Student: The target is the gliding motility lipoprotein GldH from an unclassified Bacteroidota, or possibly one domain of it: MIIRKAKTFYLLAVCIFLLSSCDNKRYFEEYTEIPGQSWNRANILKYNVNISDTKMPFNIFLDIRNSGKYNYSNIYVFLKTQSPDNIVRIDTIQCVIADDNGRWLGKGIGDLWDNQILLRRNVVFPDTGNYIFEIEQAMREEVLEHISDVGIRIEKAIAN

The starting design is an 80-residue minibinder: QPPFKYQFPFELPDDLTPEEREIVERAFAPPDPDDDEVYVVLGPPLNAAATKFMLMRKDKPEEYKGLSDAELLKKFLALR

Predicted complex (target, then binder):
């Protein structure tokens, strides 16, 4: 009886832990490490996302990890979206990563700051299939320094 | 103490009028985090004017070759 109750409690605790670790909104998330933390404008990051729902709205985020040495409060990117039928759209988006007082807005771990920056809210995909997202840094420098990782996150838009 | 340097993706001319500056700042503003309208992923761009200017600057068509960023921006603002 005691062994059975402890085993049951352990199984329940594992289930609760697994449930608390779930990211129920996540549809797609992928990171790319930037070599030397030096993001060349020619280094266009590419993400293949399969979309199977044409009615659900999604939120699209840039995942960006900056070091504390990054020189700016913001980052401009080009987001290129190619549909399964090869229709292309390009957007220019400002990503804000520090506040007016110079404090990093991301979640800090060591000398790195993780940002999840809204690129586009409540988007509906018109067709099912493979969508290609490309991210290019659009700052003035050919090489944008002190960017450790860049990624894209697509999550289901859940009403508040 | 001043914050980290905010950086426009190109050099702004020194002689923008207040109206011109407002147009540029609005076109290049970050997404509104409180906007919960539903969009089609291939619908109108959120900042079509900013994207058009940035692509013209990047690709520099023959008719705009030799223009500085400032001259190109002034020409673009005049066409709006």
């Amino acid at each position: 009886m005691i062994i059975r109750k402890a085993k049951t409690f352990y199984l329940l605790a594992v289930c609760i832990f697994l449930l608390s670790s779930c990211d129920n909104k996540r549809y797609f998330e992928e990171y790319t490490e930037i070599p030397g933390q030096s993001w060349n404008r020619a280094n266009i990051l590419k993400y293949n996302v399969n979309i199977s729902d044409t009615k659900m709205p999604f939120n699209i985020f840039l995942d960006i990890r900056n070091s504390g040495k990054y020189n700016y409060s913001n980052i401009y990117v080009f987001l290129k979206t190619q549909s399964p039928d090869n229709i292309v759209r390009i957007d220019t988006i400002q990503c804000v990563i520090a506040d007016d007082n110079g404090r990093w807005l991301g979640k800090g771990i060591g000398d790195l700051w993780d940002n999840q920056i809204l690129l586009r809210r409540n988007v509906v995909f018109p067709d099912t299939g493979n969508y290609i997202f490309e991210i290019e840094q659009a700052m003035r420098e050919e090489v944008l320094e002190h960017i450790s990782d860049v990624g894209i996150r697509i999550e289901k838009a859940i009403a508040n | 103490q001043p914050p980290f340097k905010y950086q426009f993706p190109f050099e702004l001319p020194d002689d923008l009028t207040p109206e011109e500056r407002e147009i540029v700042e609005r076109a290049f503003a970050p997404p509104d985090p409180d906007d919960d309208e539903v969009y089609v992923v291939l619908g109108p761009p959120l900042n079509a004017a900013a994207t058009k200017f940035m692509l013209m600057r990047k690709d520099k068509p023959e008719e705009y070759k030799g223009l500085s960023d400032a001259e190109l921006l002034k020409k673009f603002l005049a066409l709006r």

Where do they meet?

Tutor: Mainly along the target's strands, around Tyr76, Arg89 to Val96 and Arg120 to Asn122, and at loops bearing Ser73, Trp104, Val124 and Arg140. The binder uses its N-terminal loop, Phe28 in helix 1, a long middle loop and part of helix 2. Here, residues numbered below 60 are the binder's and the rest are the target's. All structures and outcomes are computed predictions, with no experiment behind them.

Student: Is the mutant with F8L and N47F likely to gain or lose affinity?

Tutor: Likely neither; predicted affinity holds, and the starting design stays. Both edits lie in binder loops. Leu8 loses the backbone hydrogen bond that Phe8 makes to target Arg140, while Phe47, like Asn47, only grazes target Thr92. The binder shifts and its Glu11 gains a salt bridge to Arg140, which may offset the loss.

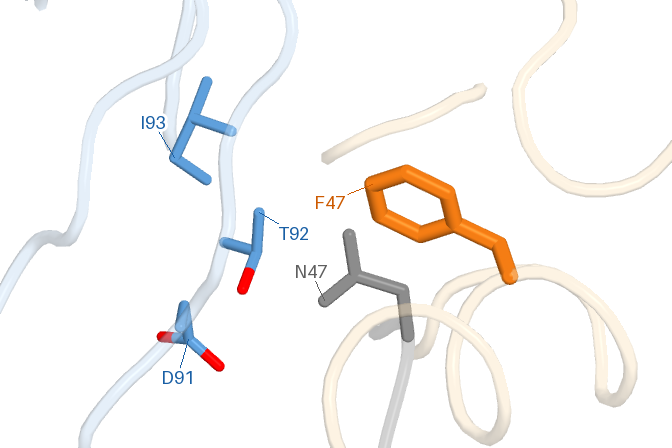
N47F near target Asp91, Thr92 and Ile93, with the old side chain gray, the new one orange and target residues blue. Throughout, dashed lines are the polar contacts of just the one model drawn; the description keeps to bonds found in a majority of the models.

Student: Does the mutant with F8Y and L46I gain or lose affinity?

Tutor: It gains predicted affinity, and both edits carry forward. Binder Tyr8 keeps the backbone bond to target Arg140. In the middle loop, Leu46 rests only against target Arg120, whereas Ile46 also meets Asp91, Ile93 and Leu119 and makes backbone hydrogen bonds to Asp91 and Thr92. Its beta-branched side chain may favor an extended backbone suited to strand pairing, though neither edit is tested alone.

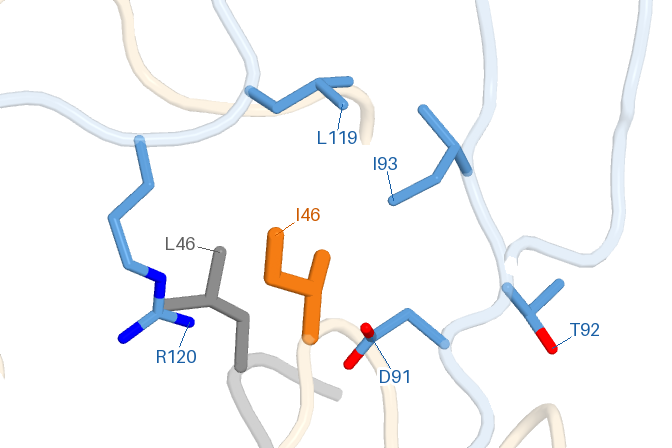
L46I with target Asp91, Thr92, Ile93, Leu119 and Arg120.

Student: After E11R and M54F, does the binder attach better?

Tutor: No, it is predicted to attach less well, so both are dropped. Loop residue Glu11 lies at the edge of target Arg140, and Arg11 brings a like charge close, probably causing repulsion. In helix 2, Phe54 keeps methionine's contact with target Phe78 and adds Thr92. Either edit could carry the cost.

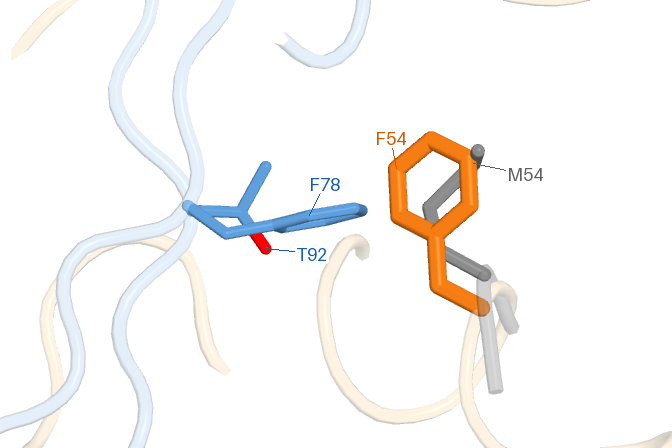
M54F with target Phe78 and Thr92.

Student: Are Y6K and P44E likely to raise or lower affinity?

Tutor: They are predicted to raise it, giving the best design so far. Binder Lys6 keeps tyrosine's contact with target Asn74 but gives up Ser73 and Val96. Glu44 retains the backbone bond to target Arg120 and loses the one to Arg89. Elsewhere, binder Lys58 gains a salt bridge to target Glu136. An acid may suit those nearby arginines, but the thinner contacts at these loop positions don't explain the gain.

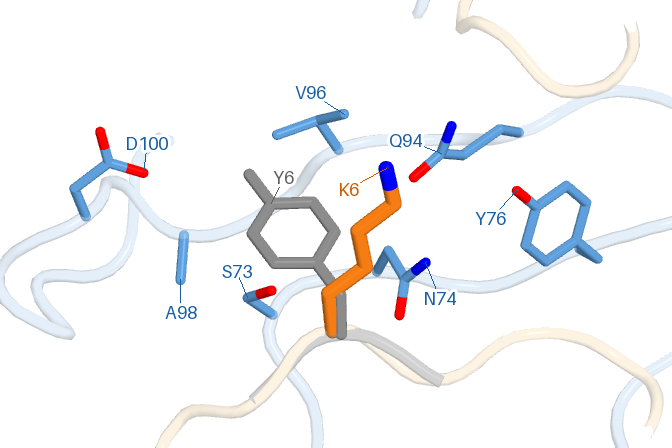
Y6K with target Ser73, Asn74, Tyr76, Gln94 and Val96.

Student: Does T51A gain or lose affinity against the best design so far?

Tutor: It loses a great deal in the prediction, so Thr51 stays. This helix 2 threonine nestles against target Ile90 and hydrogen bonds to both the backbone and side chain of Thr92. Alanine has no hydroxyl, and the mutant cannot be placed reliably on the target, which suggests Thr51 is an anchor.

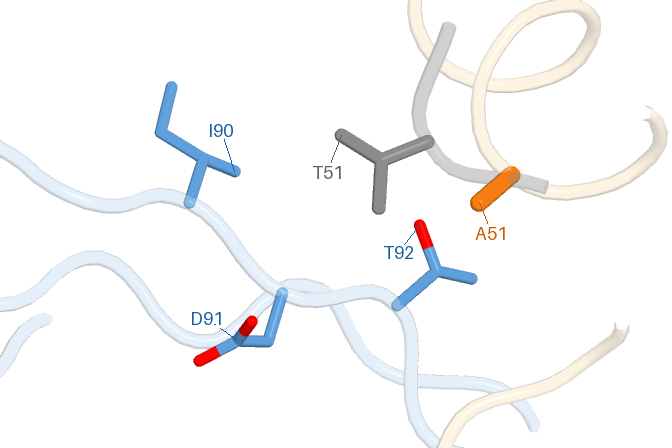
T51A with target Ile90, Asp91 and Thr92.

Student: With I46H, does the binder attach better than before?

Tutor: No, the prediction is about as before, and Ile46 stays. His46 keeps the backbone bond to target Asp91 but loses isoleucine's packing against Asp91, Ile93, Leu119 and Arg120. Binder Pro45 now leans on Asp91, perhaps compensating. Isoleucine's particular contacts seem replaceable.

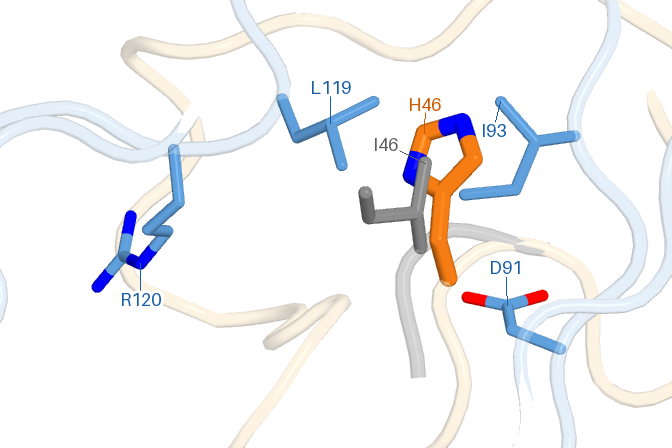
I46H with target Asp91, Ile93, Leu119 and Arg120.

Student: Which way is affinity likely to move with E37G and M54F?

Tutor: Down, by prediction, and neither is kept. Loop position 37 only brushes target Arg121 and Asn122 either way. Phe54 again adds target Thr92 to Phe78, but binder Thr51 loses Ile90 and Val41 loses Phe125. Two setbacks involving Phe54 cast suspicion on its rigid ring, without isolating it.

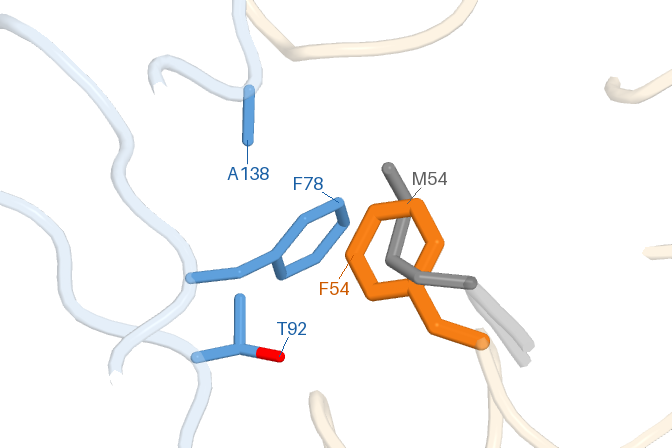
M54F with target Phe78, Thr92 and Ala138.

Student: Does the N47I mutant gain or lose affinity?

Tutor: It loses predicted affinity heavily and is discarded. Binder Asn47 lies against target Thr92 and hydrogen bonds to its backbone, while Ile47 finds no lasting contact. The binder shifts, and its Lys5 loses backbone pairing with target Ser73. The amide may help position the loop, although phenylalanine is tolerated here alongside F8L in the starting design, so shape or context probably matters too.

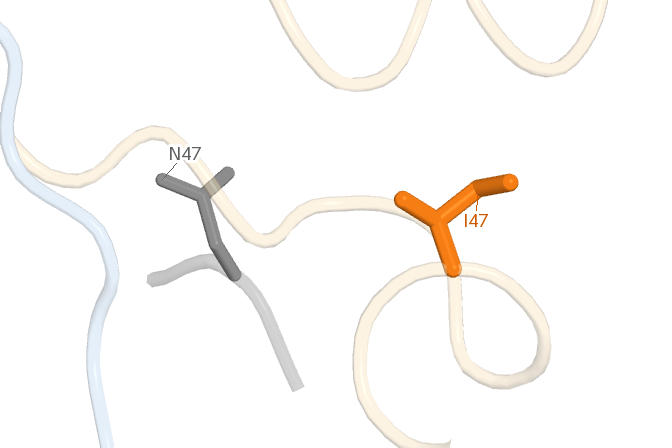
N47I, with the old binder laid onto the new pose.

Student: Does V40S make the binder attach better?

Tutor: Yes, it is predicted to attach better, and Ser40 is kept. Val40 sits against target Pro126, whereas serine merely skims that region. However, binder Val41 and Ile46 gain backbone pairing with target Val124 and Thr92 respectively. A smaller, polar side chain may let the middle loop settle into those bonds.

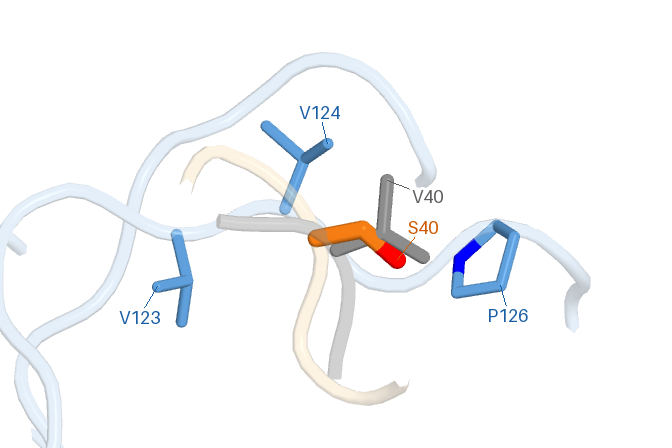
V40S with target Val123, Val124 and Pro126.

Student: Is F10Y likely to gain or lose affinity?

Tutor: Likely to lose, by a large predicted margin, so Phe10 stays. Its backbone hydrogen bonds to target Arg140, which Tyr10 hardly reaches. Binder Gln7 also stops packing against Arg140, and both newly gained backbone pairings go. The added hydroxyl may disturb how the N-terminal loop sits.

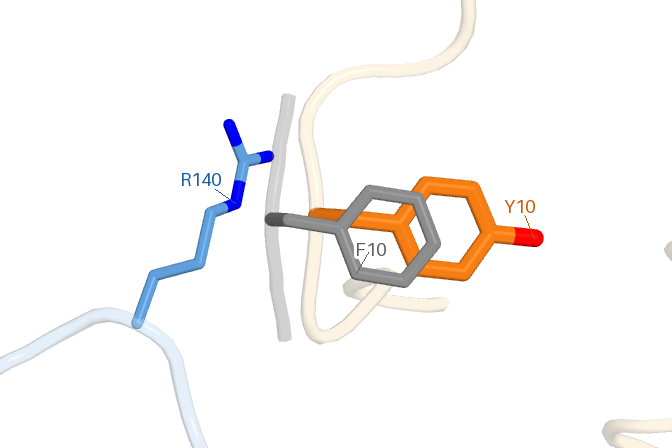
F10Y with target Arg140.

Student: Does D36S gain or lose affinity against the best design so far?

Tutor: It gains predicted affinity and carries forward. In the middle loop, Asp36 has only a glancing contact with target Arg121, and Ser36 has no consistent one. Binder Pro45 picks up packing against target Arg89, but the contacts offer little explanation.

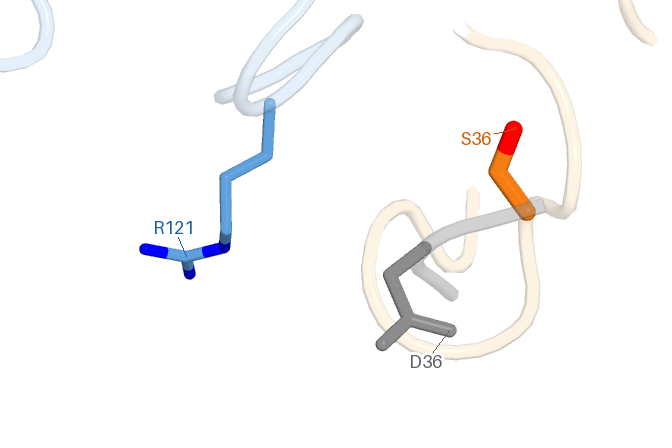
D36S with target Arg121.

Student: After K6Y and Q7M, does the binder attach better?

Tutor: No, it is predicted to attach far less well, and both are dropped. Tyr6 trades the backbone bond to target Ser73 for hydrogen bonds to Tyr76 and Gln94. Met7 preserves glutamine's packing against target Tyr72, Met139 and Arg140, but lacks the amide that bonds to Arg140. The middle loop also loses backbone bonds to target Val124 and Arg89. Packing alone may not replace these polar links, though the two edits can't be separated.

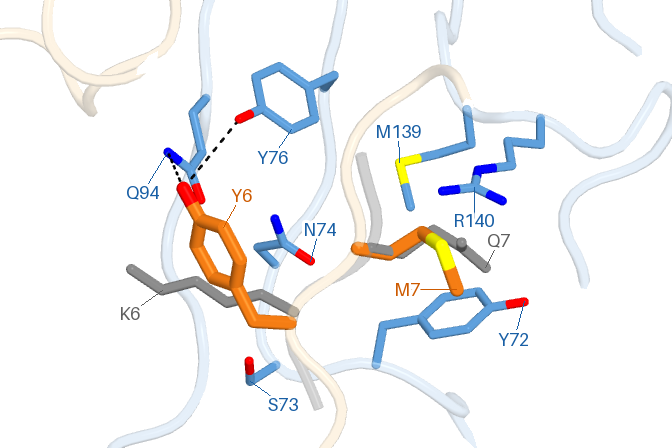
Q7M and K6Y with target Tyr72, Ser73, Asn74, Tyr76, Gln94, Met139 and Arg140.

Student: Is I46A likely to raise or lower affinity?

Tutor: It is expected to lower it, so Ile46 remains. Alanine gives up the packing against target Asp91, Leu119 and Arg120, along with the backbone bonds to Asp91 and Thr92. Since histidine is tolerated, this position may need enough bulk to seat the loop more than it needs a hydrocarbon side chain.

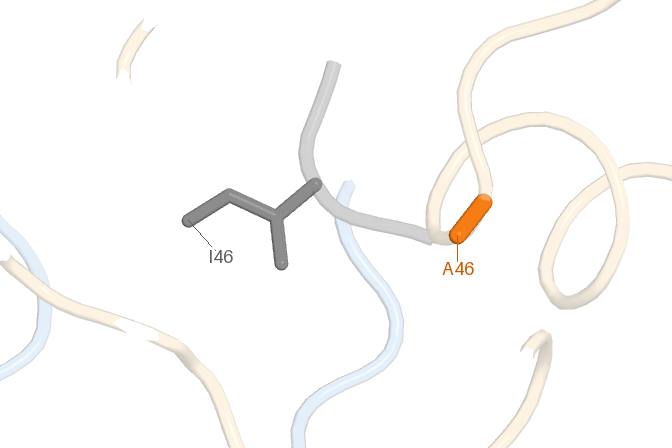
I46A, with the old binder laid onto the new pose.

Student: Does the mutant with Y8Q and S40V gain or lose affinity?

Tutor: It loses substantially in the prediction, and neither edit stays. Gln8 lacks tyrosine's backbone bond to target Arg140, while position 40 stays at the fringe of the interface. Binder Gln7 switches from the Arg140 side chain to its backbone and to Glu141, and Lys6 and Phe28 lose backbone bonds to target Ser73 and Tyr76. S40V undoes an earlier gain, but this pair cannot apportion the loss.

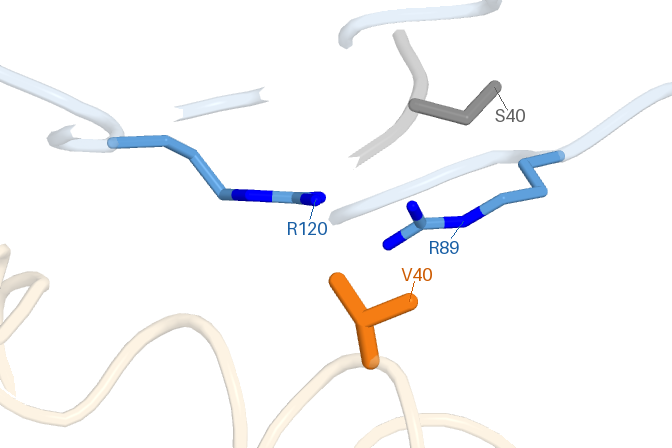
S40V with target Arg89 and Arg120, the old binder laid onto the new pose.

Student: With P30F and A50E, does the binder attach better?

Tutor: No, modelled attachment is much weaker, so both are discarded. In the middle loop, Phe30 keeps proline's contacts with target Gln94 and Val96 and adds Asn74. In helix 2, Ala50 fits against target Thr92, which Glu50 only grazes. The binder shifts, losing the Gln7 bond to target Arg140 and the Phe28 bond to Tyr76. Either larger side chain might be displacing it.

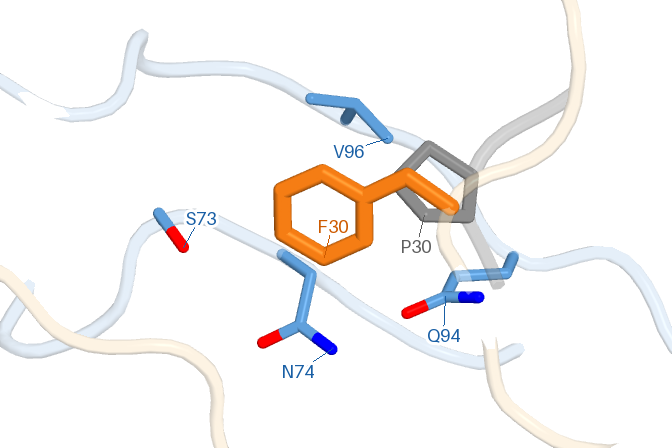
P30F with target Ser73, Asn74, Gln94 and Val96, the old binder laid onto the new pose.

Student: Is Y8Q alone likely to gain or lose affinity?

Tutor: A large loss is predicted, so Tyr8 stays. Its backbone bond to target Arg140 disappears again, as do the bonds from binder Lys6 to Ser73, Gln7 to Arg140 and Phe28 to Tyr76. Y8Q is thus damaging without S40V. Phenylalanine and tyrosine both serve here, and leucine is tolerated alongside N47F, so a bulky, largely nonpolar side chain may support the loop.

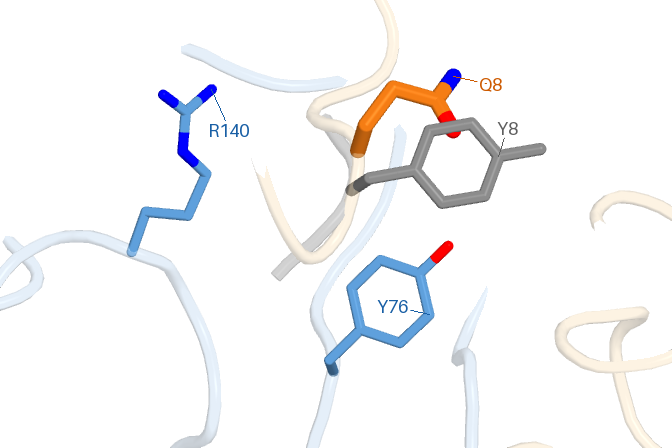
Y8Q with target Tyr76 and Arg140.

Student: Does the mutant with Q7N and V41P gain or lose affinity?

Tutor: It loses predicted affinity and is set aside. Asn7, one methylene shorter than glutamine, keeps target Tyr72, Asn74 and Met139 but loses its packing and hydrogen bond with Arg140. Pro41 keeps target Phe125 and swaps Ile60 for Val123 and Pro126, but loses backbone pairing with Val124, plausibly because proline has no backbone NH. Either loss could matter.

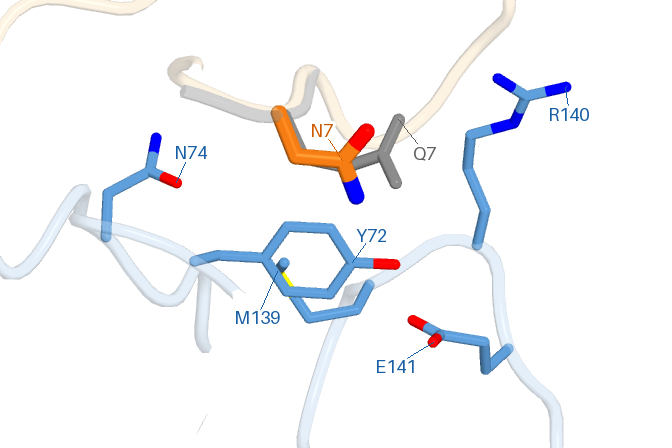
Q7N with target Tyr72, Asn74, Met139, Arg140 and Glu141.

Student: After F4L and F28V, does the binder attach better?

Tutor: No, it is expected to attach far less well, and both phenylalanines stay. In the N-terminal loop, Leu4 retains target Gly102 and Trp104 and adds Asn71 and Tyr72. In helix 1, Val28 still touches target Tyr76 and bonds to Gln94, but loses the backbone bond to Tyr76. Binder Lys6 also loses Ser73 and Asn74. One or both rings may hold this region in register.

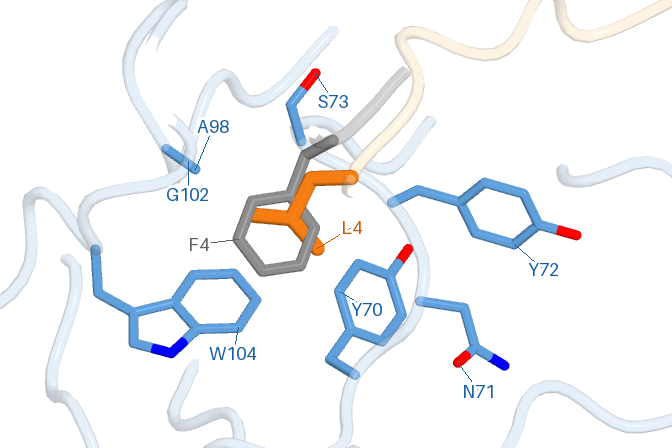
F4L with target Asn71, Tyr72, Ser73, Gly102 and Trp104.

Student: Are L12I and F28P likely to raise or lower affinity?

Tutor: They are predicted to lower it sharply, and neither is kept. Loop position 12 loses only a faint touch on target Arg140. Pro28 loses the packing against target Tyr76 and the backbone bonds to Tyr76 and Gln94, and the binder shifts. Proline may distort helix 1, making it the likelier cause, though it isn't tested alone.

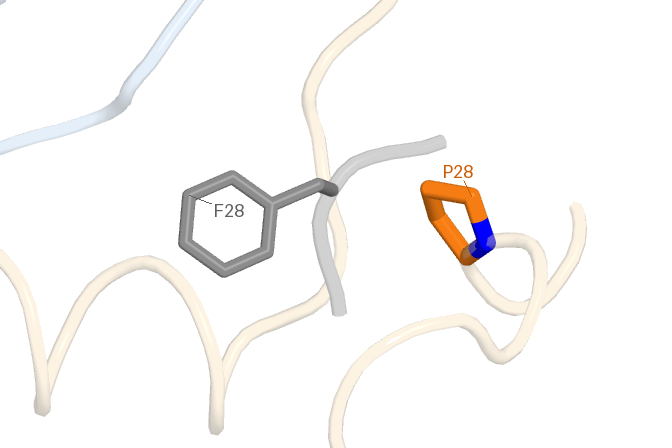
F28P, with the old binder laid onto the new pose.

Student: Which design is best overall?

Tutor: The one carrying Y6K, F8Y, D36S, V40S, P44E and L46I. It has a confidently modelled interface and is predicted to bind far better than the start: QPPFKKQYPFELPDDLTPEEREIVERAFAPPDPDDSEVYSVLGEPINAAATKFMLMRKDKPEEYKGLSDAELLKKFLALR

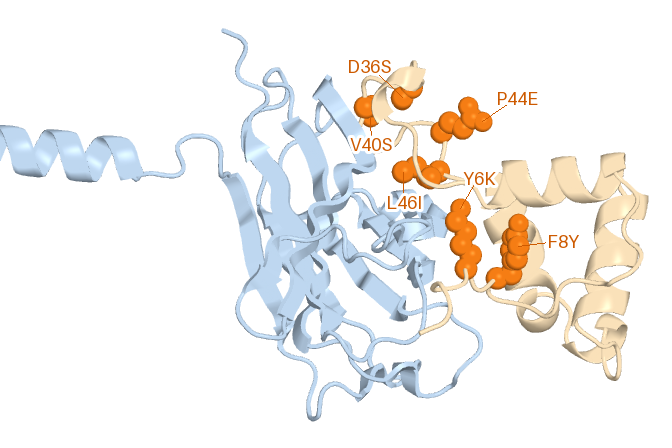
The final complex, with the target pale blue, the binder pale orange and side chains that differ from the start as orange spheres.

Student: What does this target want from a binder?

Tutor: The predictions favor loops held in place for backbone hydrogen bonding. Around target Arg140, they favor a long amide at binder Gln7, a bulky residue such as Tyr8, and phenylalanine at 10. Binder Phe4 against target Trp104 and Phe28 against Tyr76 look worth keeping, though that evidence comes from paired edits, as it does for Lys6 and Glu44.

Along target Ile90 to Thr92, they favor some bulk at binder position 46, asparagine at 47 and the hydroxyl-bearing Thr51. Small, polar serines suit 36 and 40, with Val41 free to pair with target Val124.

They disfavor glutamine at 8, tyrosine at 10, isoleucine at 47 and alanine at 46 or 51. Less certainly, they argue against a positive charge at 11, proline at 28 or 41, and larger side chains at 30, 50 or 54. Extra packing tends not to pay when existing hydrogen bonds are lost.